# Tuning an antibody interface against human PPT2

The starting design is an antibody Fv modelled against human PPT2, a lysosomal thioesterase.

Target sequence: SYKPVIVVHGLFDSSYSFRHLLEYINETHPGTVVTVLDLFDGRESLRPLWEQVQGFREAVVPIMAKAPQGVHLICYSQGGLVCRALLSVMDDHNVDSFISLSSPQMGQYGDTDYLKWLFPTSMRSNLYRICYSPWGQEFSICNYWHDPHHDDLYLNASSFLALINGERDHPNATVWRKNFLRVGHLVLIGGPDDGVITPWQSSFFGFYDANETVLEMEEQLVYLRDSFGLKTLLARGAIVRCPMAGISHTAWHSNRTLYETCIEPWLS

Starting design: VH: QVQLVQSGAEVKKPGSSVKVSCKASGGTFSNYAISWVRQAPGQGLEYLGYIIPIYGTTNYNEKFKGRVTITADKSTSTAYMELSSLRSEDTAVYYCARGSKYFDWTPYYMDVWGQGTMVTVSS VL: DVVMTQSPLSLPVTLGQPASISCRSSQSLVHSDGNTYLYWFQQRPGQSPRRLIYKVSNRDSGVPDRFSGSGSGTDFTLKISRVEAEDVGVYYCMQGTYWPPTFGQGTKLEIK

Folding the sequences together gives this model.
Amino acid sequence: SYKPVIVVHGLFDSSYSFRHLLEYINETHPGTVVTVLDLFDGRESLRPLWEQVQGFREAVVPIMAKAPQGVHLICYSQGGLVCRALLSVMDDHNVDSFISLSSPQMGQYGDTDYLKWLFPTSMRSNLYRICYSPWGQEFSICNYWHDPHHDDLYLNASSFLALINGERDHPNATVWRKNFLRVGHLVLIGGPDDGVITPWQSSFFGFYDANETVLEMEEQLVYLRDSFGLKTLLARGAIVRCPMAGISHTAWHSNRTLYETCIEPWLS
Amino acid sequence: QVQLVQSGAEVKKPGSSVKVSCKASGGTFSNYAISWVRQAPGQGLEYLGYIIPIYGTTNYNEKFKGRVTITADKSTSTAYMELSSLRSEDTAVYYCARGSKYFDWTPYYMDVWGQGTMVTVSS
Amino acid sequence: DVVMTQSPLSLPVTLGQPASISCRSSQSLVHSDGNTYLYWFQQRPGQSPRRLIYKVSNRDSGVPDRFSGSGSGTDFTLKISRVEAEDVGVYYCMQGTYWPPTFGQGTKLEIK
Repeated sequence: SYKPVIVVHGLFDSSYSFRHLLEYINETHPGTVVTVLDLFDGRESLRPLWEQVQGFREAVVPIMAKAPQGVHLICYSQGGLVCRALLSVMDDHNVDSFISLSSPQMGQYGDTDYLKWLFPTSMRSNLYRICYSPWGQEFSICNYWHDPHHDDLYLNASSFLALINGERDHPNATVWRKNFLRVGHLVLIGGPDDGVITPWQSSFFGFYDANETVLEMEEQLVYLRDSFGLKTLLARGAIVRCPMAGISHTAWHSNRTLYETCIEPWLS
Repeated sequence: QVQLVQSGAEVKKPGSSVKVSCKASGGTFSNYAISWVRQAPGQGLEYLGYIIPIYGTTNYNEKFKGRVTITADKSTSTAYMELSSLRSEDTAVYYCARGSKYFDWTPYYMDVWGQGTMVTVSS
Repeated sequence: DVVMTQSPLSLPVTLGQPASISCRSSQSLVHSDGNTYLYWFQQRPGQSPRRLIYKVSNRDSGVPDRFSGSGSGTDFTLKISRVEAEDVGVYYCMQGTYWPPTFGQGTKLEIK
């Protein structure tokens, strides 16, 4: 039998978005118990990410308890950040495959329709004024906003991303790293035609330097310092990179070729 | 420097399949995207799809989905494009082209092109 | 799919004179990262395409400086400051901002 699969959705999203993914899993892995967590839907996905992590933690505990052999996580977009924090804060998780589906793992520095809807006069160059304030940090979008031109403000103000990345000192950092390293595989999925995640390489732990040149995962300080375990995971052969062009942000969970190539092999 | 050398011209009957090869020499292959583009006689260029050999990832233009399959053999530095259920309108020169490497991982850069392979579909 | 429209489709030109080729897209080619993924290719008679310009205005290595690209949003231009005999061929614009990449119809440059 197959391990249960837990699905965590993204910003302004709900469980219905994953209907095609559920069909694909049922076809290739019949009998698999798949739970799409129906928490923080729609506008509730704007709540602070630590609040979402707490709520999702409470939802996954009974699922994991019923599956001592392990579970898999499929986490989409913003949901991938929720899932990474879950793996850090839970000393008792039993996650084998953590599948990060086009998630802004190193942050976001891009104009989107969602940002313009929420902050109508904003541009990526000025959003730091909102996001790096205590009021701004009450919105999930700002919890992973990462302006490469205001790195000192990011490091000081980020209540979520800078902490889970180990970019700011935290007394729990050693424990979080230990917990995260218990994952069996980290599967990174994304691509250049996403259109929302900016830089799209954020899904692979790449990000801009101060000149907006993308540095890959192995060039990032958080990797070099192994602050939350990326270097250890890569050396262990536990990181799978699966880039795919031609898929827009809302299509990652509804593309059969993407599923068969990047997801299916990790749902043992 | 790097060159893409394609297999020779082919004449095929309608309903059959063709498989065109594209071998990279004089440079690295596996971590570049390899794209396929065709050009019907006297016509413009049409994008078919790509493969990234090191990751095994592919995607196809919807117009050809279900008929085109792109594969790669990393050990021989060779990509393949197979088109099935051939029709007379599939008569074209088929090109492979190398996409970007490093950070960009995009098939659209197409900085190096193969010499082209003429596929003629006639009854 | 994004439609790329070139004009003119046929461009007879006198040696040494300038040439200009227009390319228009059916929607803005500005990506969320701020880049514009617009490319120009040259196809000489009997040869495979050769990339000339990437991201609107960046000339590839080995491309003569008489070739230049410009434009923004939906309107783009390739200019040849002084046409030479080896410039004969078909020129294509292509967008790479949206899947799938799409090409203009081509502009055939000929010497009068």

All structures and outcomes here are computed predictions, and real binding may differ. Numbering runs sequentially along each chain, and antibody residues are labelled VH or VL.

CDR-H2 lies along PPT2 residues R241 to A245, where VH Y50, T57 and N59 hydrogen-bond to the target backbone. In CDR-H3, VH W105 rests against PPT2 W200, F204 and P243, VH F103 meets PPT2 V214 and E216, and VH Y108 hydrogen-bonds to PPT2 D193. VL S32 bonds to PPT2 G195 and T198, while VL W99 covers PPT2 A245 and G246.

Each design is built from, and compared with, the best so far, called the parent.

## CDR-H2 and neighbouring CDR-L3

The first design combines VH T58A and VL Y98H, and predicted affinity is essentially unchanged. Either residue at VH 58 only grazes PPT2 M244 and T257, and VL 98 has no stable contact. Some CDR-H3 packing rearranges without net benefit, and the starting design remains the parent.

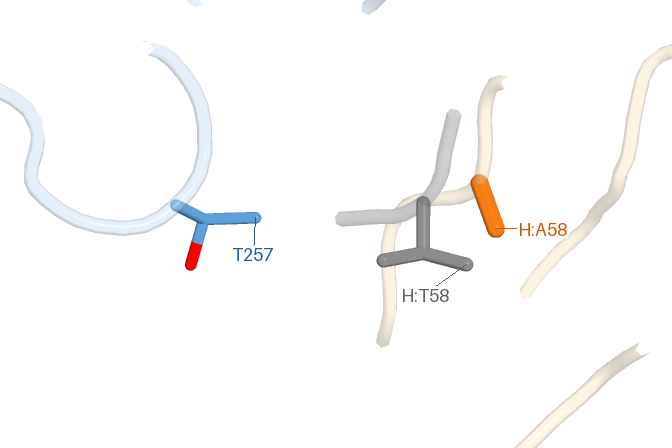
VH T58A beside PPT2 T257, with the old side chain gray, the new one orange and the target blue. Each close-up shows one of several predicted models, with close polar atoms joined by dashes; the text goes by what most predictions agree on, which may be fewer bonds.

With VH Y50E, I52L and T106V plus VL W99Q, predicted affinity falls sharply. In the parent, VH Y50 and VL W99 both cover PPT2 A245, while VH I52 brushes PPT2 P243 and VH T106 touches PPT2 P192. The mutant cannot be placed reliably. Replacing aromatic rings with flexible polar chains may strip away useful packing, but no mutation is isolated.

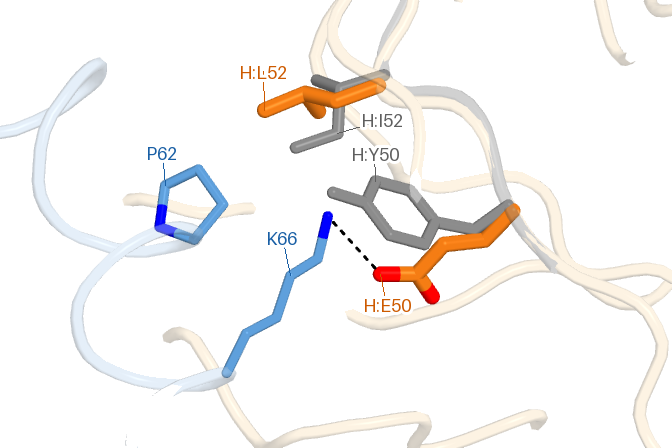
VH Y50E and I52L near PPT2 P62 and K66, with the parent overlaid on the new pose.

VH T58P alone is predicted to be severely damaging. The threonine has little contact to lose, yet the binding pose becomes uncertain. Since alanine is tolerated here, the likely cause is proline's restricted backbone and missing amide hydrogen, which could disturb the flanking VH T57 and N59.

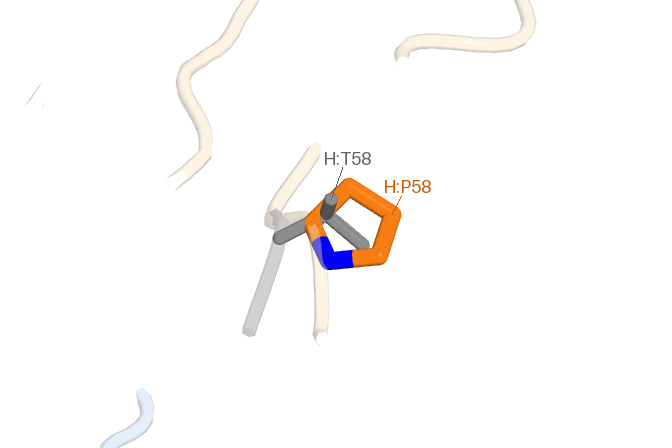
VH T58P, with the parent superimposed on the new pose and no target residue close enough to draw.

## CDR-H3 and the surface around PPT2 W200

The next design carries VH I54E, T58A, Y102W, F103Y and W105S, and predicted affinity rises. VH Y102 only skims PPT2 E219, but the new tryptophan lies against PPT2 W200, F204 and P243. It takes over this hydrophobic patch from VH 105, where the small serine plausibly makes room.

VH Y103 keeps contact with PPT2 E216, gives up V214, and bonds through its own backbone to PPT2 Q201. VH 54 and 58 remain peripheral. The relocated tryptophan is an attractive explanation, although the mutations are not tested separately here. All five pass into the new parent.

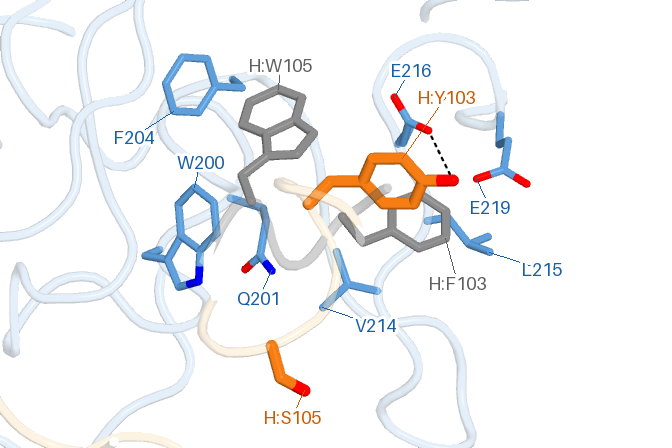
VH F103Y and W105S among PPT2 W200, Q201, F204, V214 and E216.

Pairing VH Y103K with VL W99R makes predicted affinity decrease steeply. The parent's rings rest on PPT2 E216 and on PPT2 D193, A245 and G246, respectively, and the mutant has no dependable pose. Positive charges might seem suited to these acidic neighbours, but they apparently cannot replace the broad aromatic surfaces.

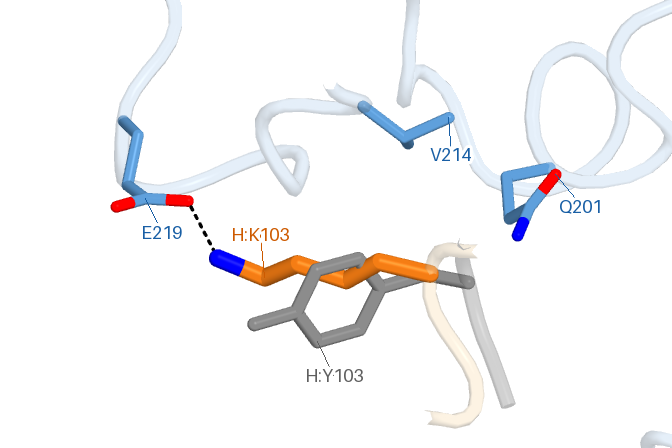
VH Y103K near PPT2 Q201, V214 and E219, with the parent overlaid on the new pose.

A design with VH S100R, K101S and Y103F is far inferior by the score. Neither VH S100 nor K101 steadily touches the target, and phenylalanine keeps the ring at VH 103, so the old contacts do not explain why the pose becomes uncertain. A change in CDR-H3 shape is one possibility.

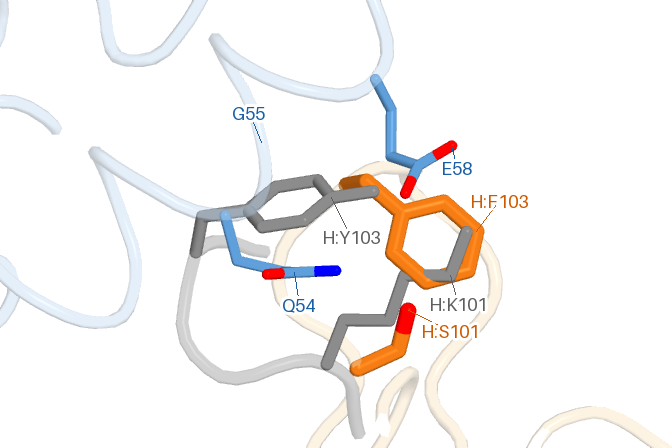
VH Y103F and K101S near PPT2 Q54, G55 and E58, with the parent superimposed on the new pose.

VH Y108H together with VL S32E is predicted to be strongly damaging. In the parent, VH Y108 hydrogen-bonds to PPT2 D193 and touches A245, while VL S32 sits against PPT2 G195. No trustworthy pose emerges for the mutant. Histidine may be too short to preserve the bond, and glutamate may crowd an already acidic target loop.

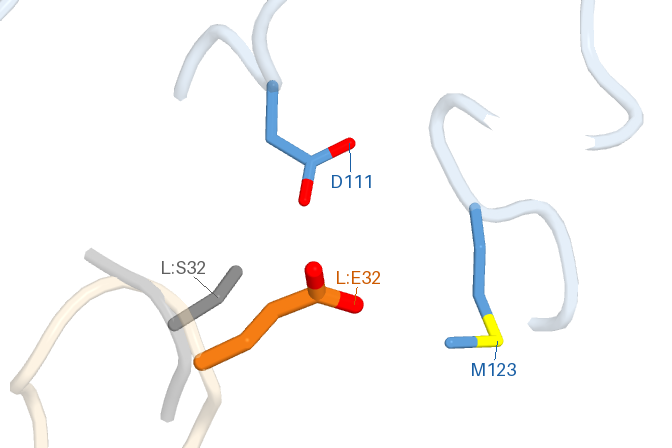
VL S32E near PPT2 D111 and M123, with the parent laid over the new pose.

## The contacts around PPT2 A245 and E216

With VH N59H and Y103F, predicted affinity increases. The histidine keeps the hydrogen bond to the PPT2 A245 backbone and adds packing on M244 and G246. The phenylalanine retains its backbone bond and now contacts PPT2 Q201, V214 and L215 as well as E216, suggesting that this partly nonpolar surface suits a ring without a hydroxyl. VL H31 also gains a bond to PPT2 D193. Both mutations are carried forward.

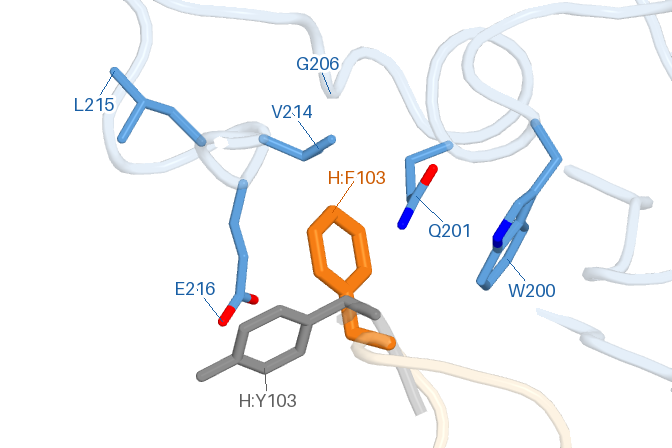
VH Y103F beside PPT2 Q201, V214, L215 and E216.

VH F103R on its own makes predicted affinity fall a long way. The parent's ring spreads across PPT2 Q201 and V214 to E216, whereas the arginine design finds no reliable placement. This isolated change suggests that nonpolar packing matters more here than a possible salt bridge to PPT2 E216.

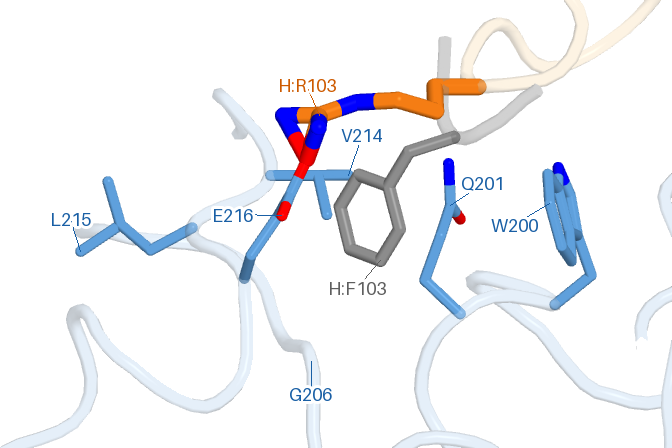
VH F103R with PPT2 W200, Q201, V214 and E216.

Combining VH H59N with T106L gives a design that is inferior by the score. Asparagine preserves the bond to PPT2 A245 but loses histidine's packing on M244 and G246. Leucine touches PPT2 P192 just as threonine does, and VL H31 loses its bond to PPT2 D193. New contacts elsewhere, including VH P107 on PPT2 P192, apparently do not compensate, so the parent stands.

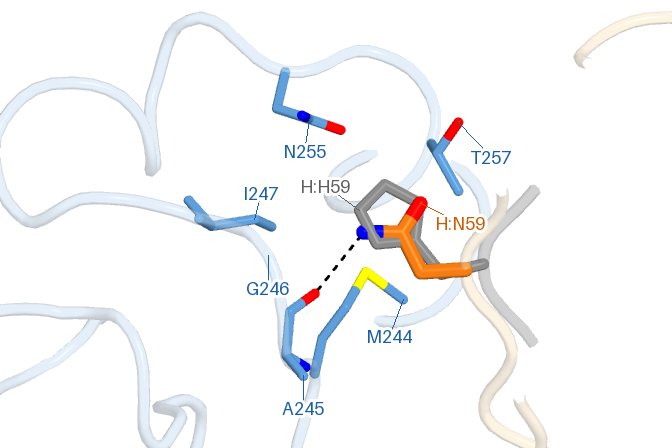
VH H59N beside PPT2 M244, A245 and G246.

The single mutation VH H59S is predicted to be advantageous. Serine still bonds to the PPT2 A245 backbone and packs on that residue instead of its neighbours. VH Y55 gains a hydrogen bond to PPT2 R241 and VL W99 regains PPT2 A245, although VH Y50 loses its bond there. A small polar side chain may let the surrounding loops settle differently. This design becomes the parent.

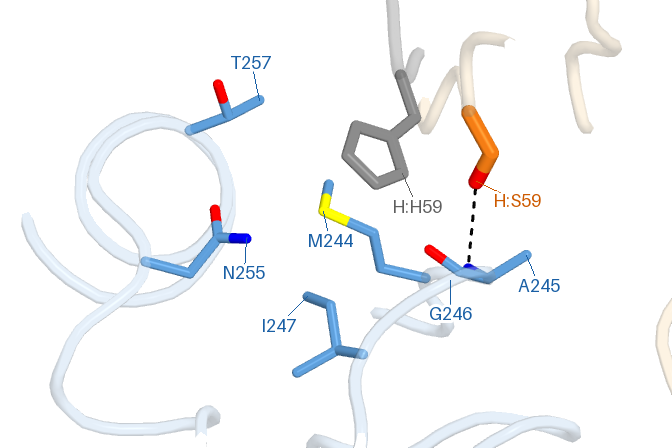
VH H59S against the PPT2 loop from M244 to I247.

When VH Y50V, T57E, S59I and Y108K come together, predicted affinity decreases greatly. The parent uses VH Y50, T57 and S59 to hold PPT2 C242, P243 and A245, with VH Y108 just reaching PPT2 D193. The mutant's pose is unresolved. Neither glutamate nor isoleucine offers the small hydroxyl that bonds to the target backbone, which may explain part of the loss.

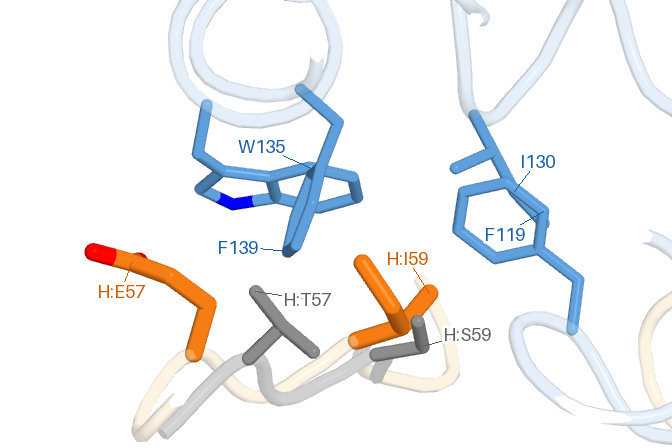
VH S59I and T57E near PPT2 F119, I130, W135 and F139, with the parent overlaid on the new pose.

Next come VH Y55F and F103L with VL D33S and W99N, and predicted affinity falls. Without its hydroxyl, VH 55 loses the bond to PPT2 R241. VH L103 packs only on PPT2 E216, and VL N99 only on PPT2 D193. VL S33 gains a backbone bond to PPT2 R124, but the antibody shifts, and VH T57 and S59 lose their bonds to the target backbone. The smaller side chains seem to hold the original arrangement less well.

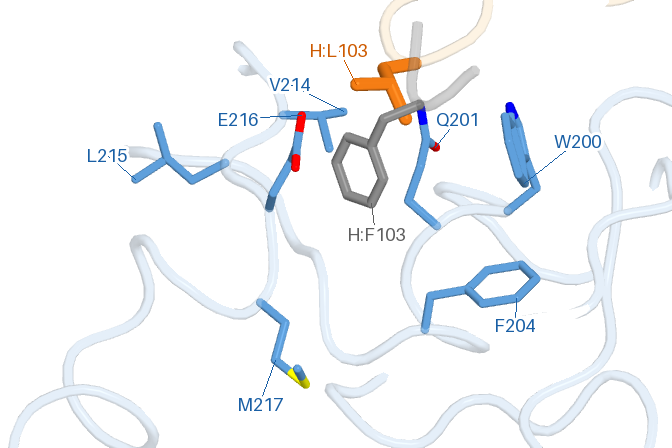
VH F103L among PPT2 Q201, F204, V214 and E216.

VH T57I with S59N is far inferior by the score. The parent's threonine and serine bond to the backbone of PPT2 P243 and A245, respectively, and the mutant cannot be positioned with confidence. Asparagine makes the latter bond in earlier designs, so suspicion falls on isoleucine, which is branched like threonine but bulkier and without a hydroxyl.

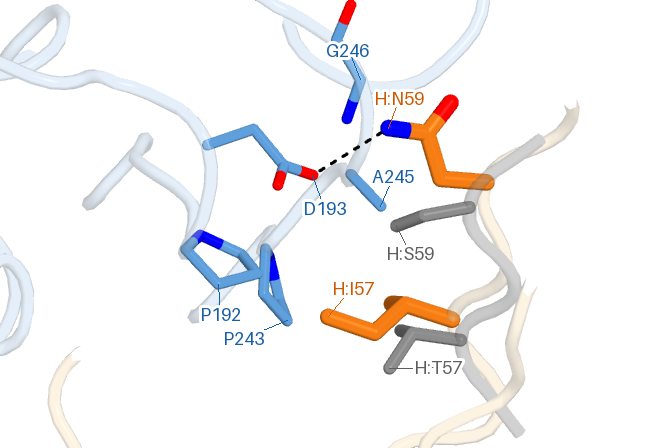
VH T57I and S59N near PPT2 P192, D193, P243 and A245, with the parent superimposed on the new pose.

## The light-chain loops and CDR-H3 around PPT2 D193

With VH A33Y and S59N plus VL H31R and D33S, predicted affinity rises. In CDR-H1, tyrosine reaches PPT2 A245, where VH A33 has no stable contact. In CDR-L1, VL H31 only brushes PPT2 P192, but the longer, positive arginine bonds to its backbone and forms a salt bridge with PPT2 D193.

VL S33 adds a backbone bond to PPT2 R124, and VH N59 maintains the bond to PPT2 A245, although VH Y55 loses its bond to PPT2 R241. Added packing and complementary charge could both contribute. All four mutations enter the parent.

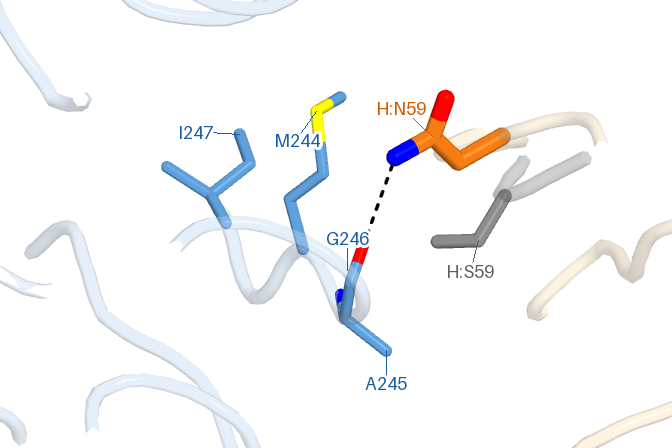
VH S59N beside PPT2 M244, A245, G246 and I247.

VH F103H with VL T97R is predicted to be damaging. Histidine keeps the backbone bond to PPT2 Q201 and the packing on E216, and even adds a hydrogen bond to E216. VL 97 remains barely in reach of PPT2 D193. The contacts do not explain the decline, though removing water from a more polar ring may cost more than the new bond returns.

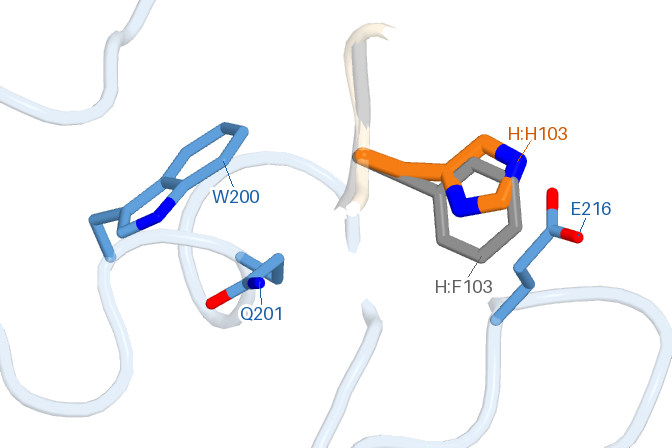
VH F103H with PPT2 W200, Q201 and E216.

Predicted affinity decreases sharply with VH D104N and VL W99Q. VH 104 only grazes PPT2 W200 and Q201 in either form. Glutamine at VL 99 keeps PPT2 G246 but loses the tryptophan's packing on D193, and VH Y108 loses its bond to that same aspartate. Weaker support around PPT2 D193 is a plausible cause, though removing the charge at VH 104 could also alter CDR-H3.

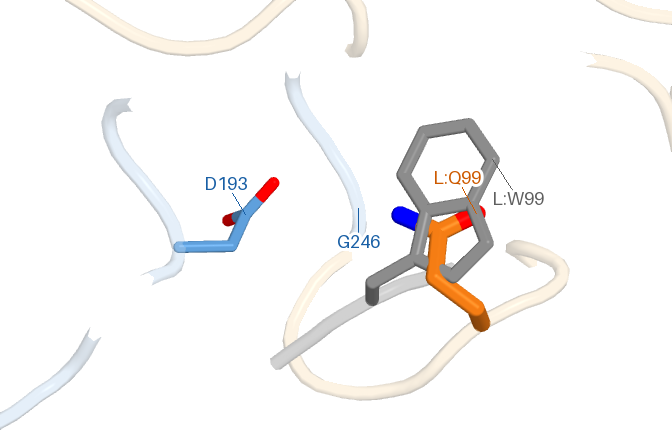
VL W99Q beside PPT2 D193 and G246.

A design with VH Y109G and VL S33D is slightly superior by the score. VH 109 has no stable target contact before or after. VL 33 bonds to PPT2 R124 through its backbone in both forms, and VL S32 gains packing on PPT2 T198. Aspartate may complement the nearby arginine, although no salt bridge appears. Both mutations are kept.

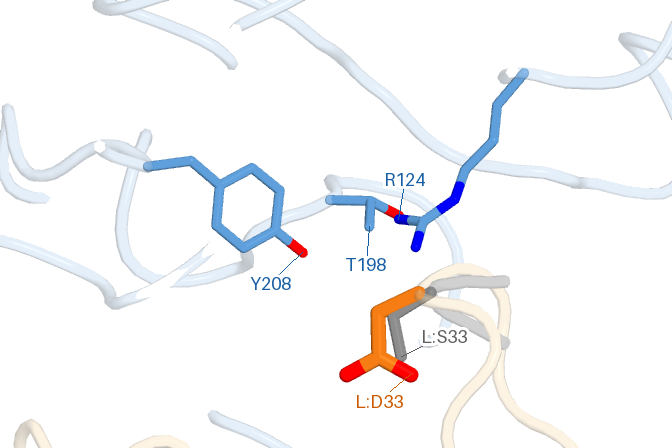
VL S33D near PPT2 R124, T198 and Y208.

With VH G109Y and VL T97S, predicted affinity increases a little. The restored tyrosine still makes no steady contact, and serine, like threonine, only skims PPT2 D193. VL R31 loses its salt bridge to that residue, so the contacts do not account for this small gain. The design replaces the parent.

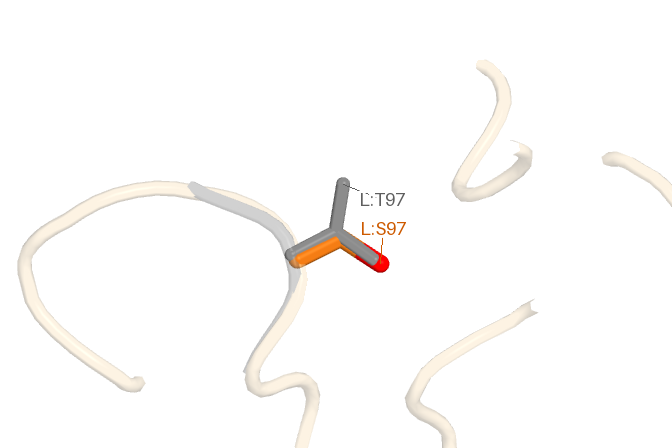
VL T97S, with no target residue near enough to draw.

## The interface as a whole

That last design is the best overall, with a confidently modelled interface and a predicted affinity far above the start. It differs from the starting design by VH A33Y, I54E, T58A, Y102W and W105S, and by VL H31R and T97S.

Final design: VH: QVQLVQSGAEVKKPGSSVKVSCKASGGTFSNYYISWVRQAPGQGLEYLGYIIPEYGTANYNEKFKGRVTITADKSTSTAYMELSSLRSEDTAVYYCARGSKWFDSTPYYMDVWGQGTMVTVSS VL: DVVMTQSPLSLPVTLGQPASISCRSSQSLVRSDGNTYLYWFQQRPGQSPRRLIYKVSNRDSGVPDRFSGSGSGTDFTLKISRVEAEDVGVYYCMQGSYWPPTFGQGTKLEIK

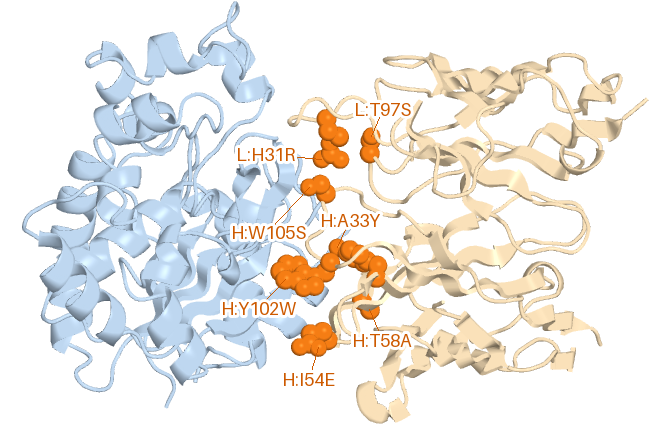
The final complex, with PPT2 pale blue, the antibody pale orange and side chains that differ from the start as orange spheres.

The predictions favor a binder that hydrogen-bonds to the exposed backbone of PPT2 P243 and A245. That means threonine at VH 57 and a polar residue at VH 59, where serine outperforms histidine and the best design uses asparagine. Tyrosines at VH 33, 50 and 55 pack around this stretch.

On the neighbouring surface, they favor tryptophan at VH 102 against PPT2 W200 and F204, accompanied by a small residue at VH 105, and phenylalanine at VH 103. Around PPT2 D193, the favored arrangement keeps VH Y108 and VL W99, with VL R31 nearby, although its salt bridge appears dispensable. A small VL S32 meets PPT2 D111 and T198, and the backbone of VL 33 meets PPT2 R124.

The predictions argue most directly against proline at VH 58 and arginine at VH 103. Every design that replaces VH Y50, T57 or Y108, or VL W99, also loses predicted affinity, though always alongside other mutations. On this target, a nearby acidic residue is not reason enough to trade a well-packed aromatic ring for a positive charge.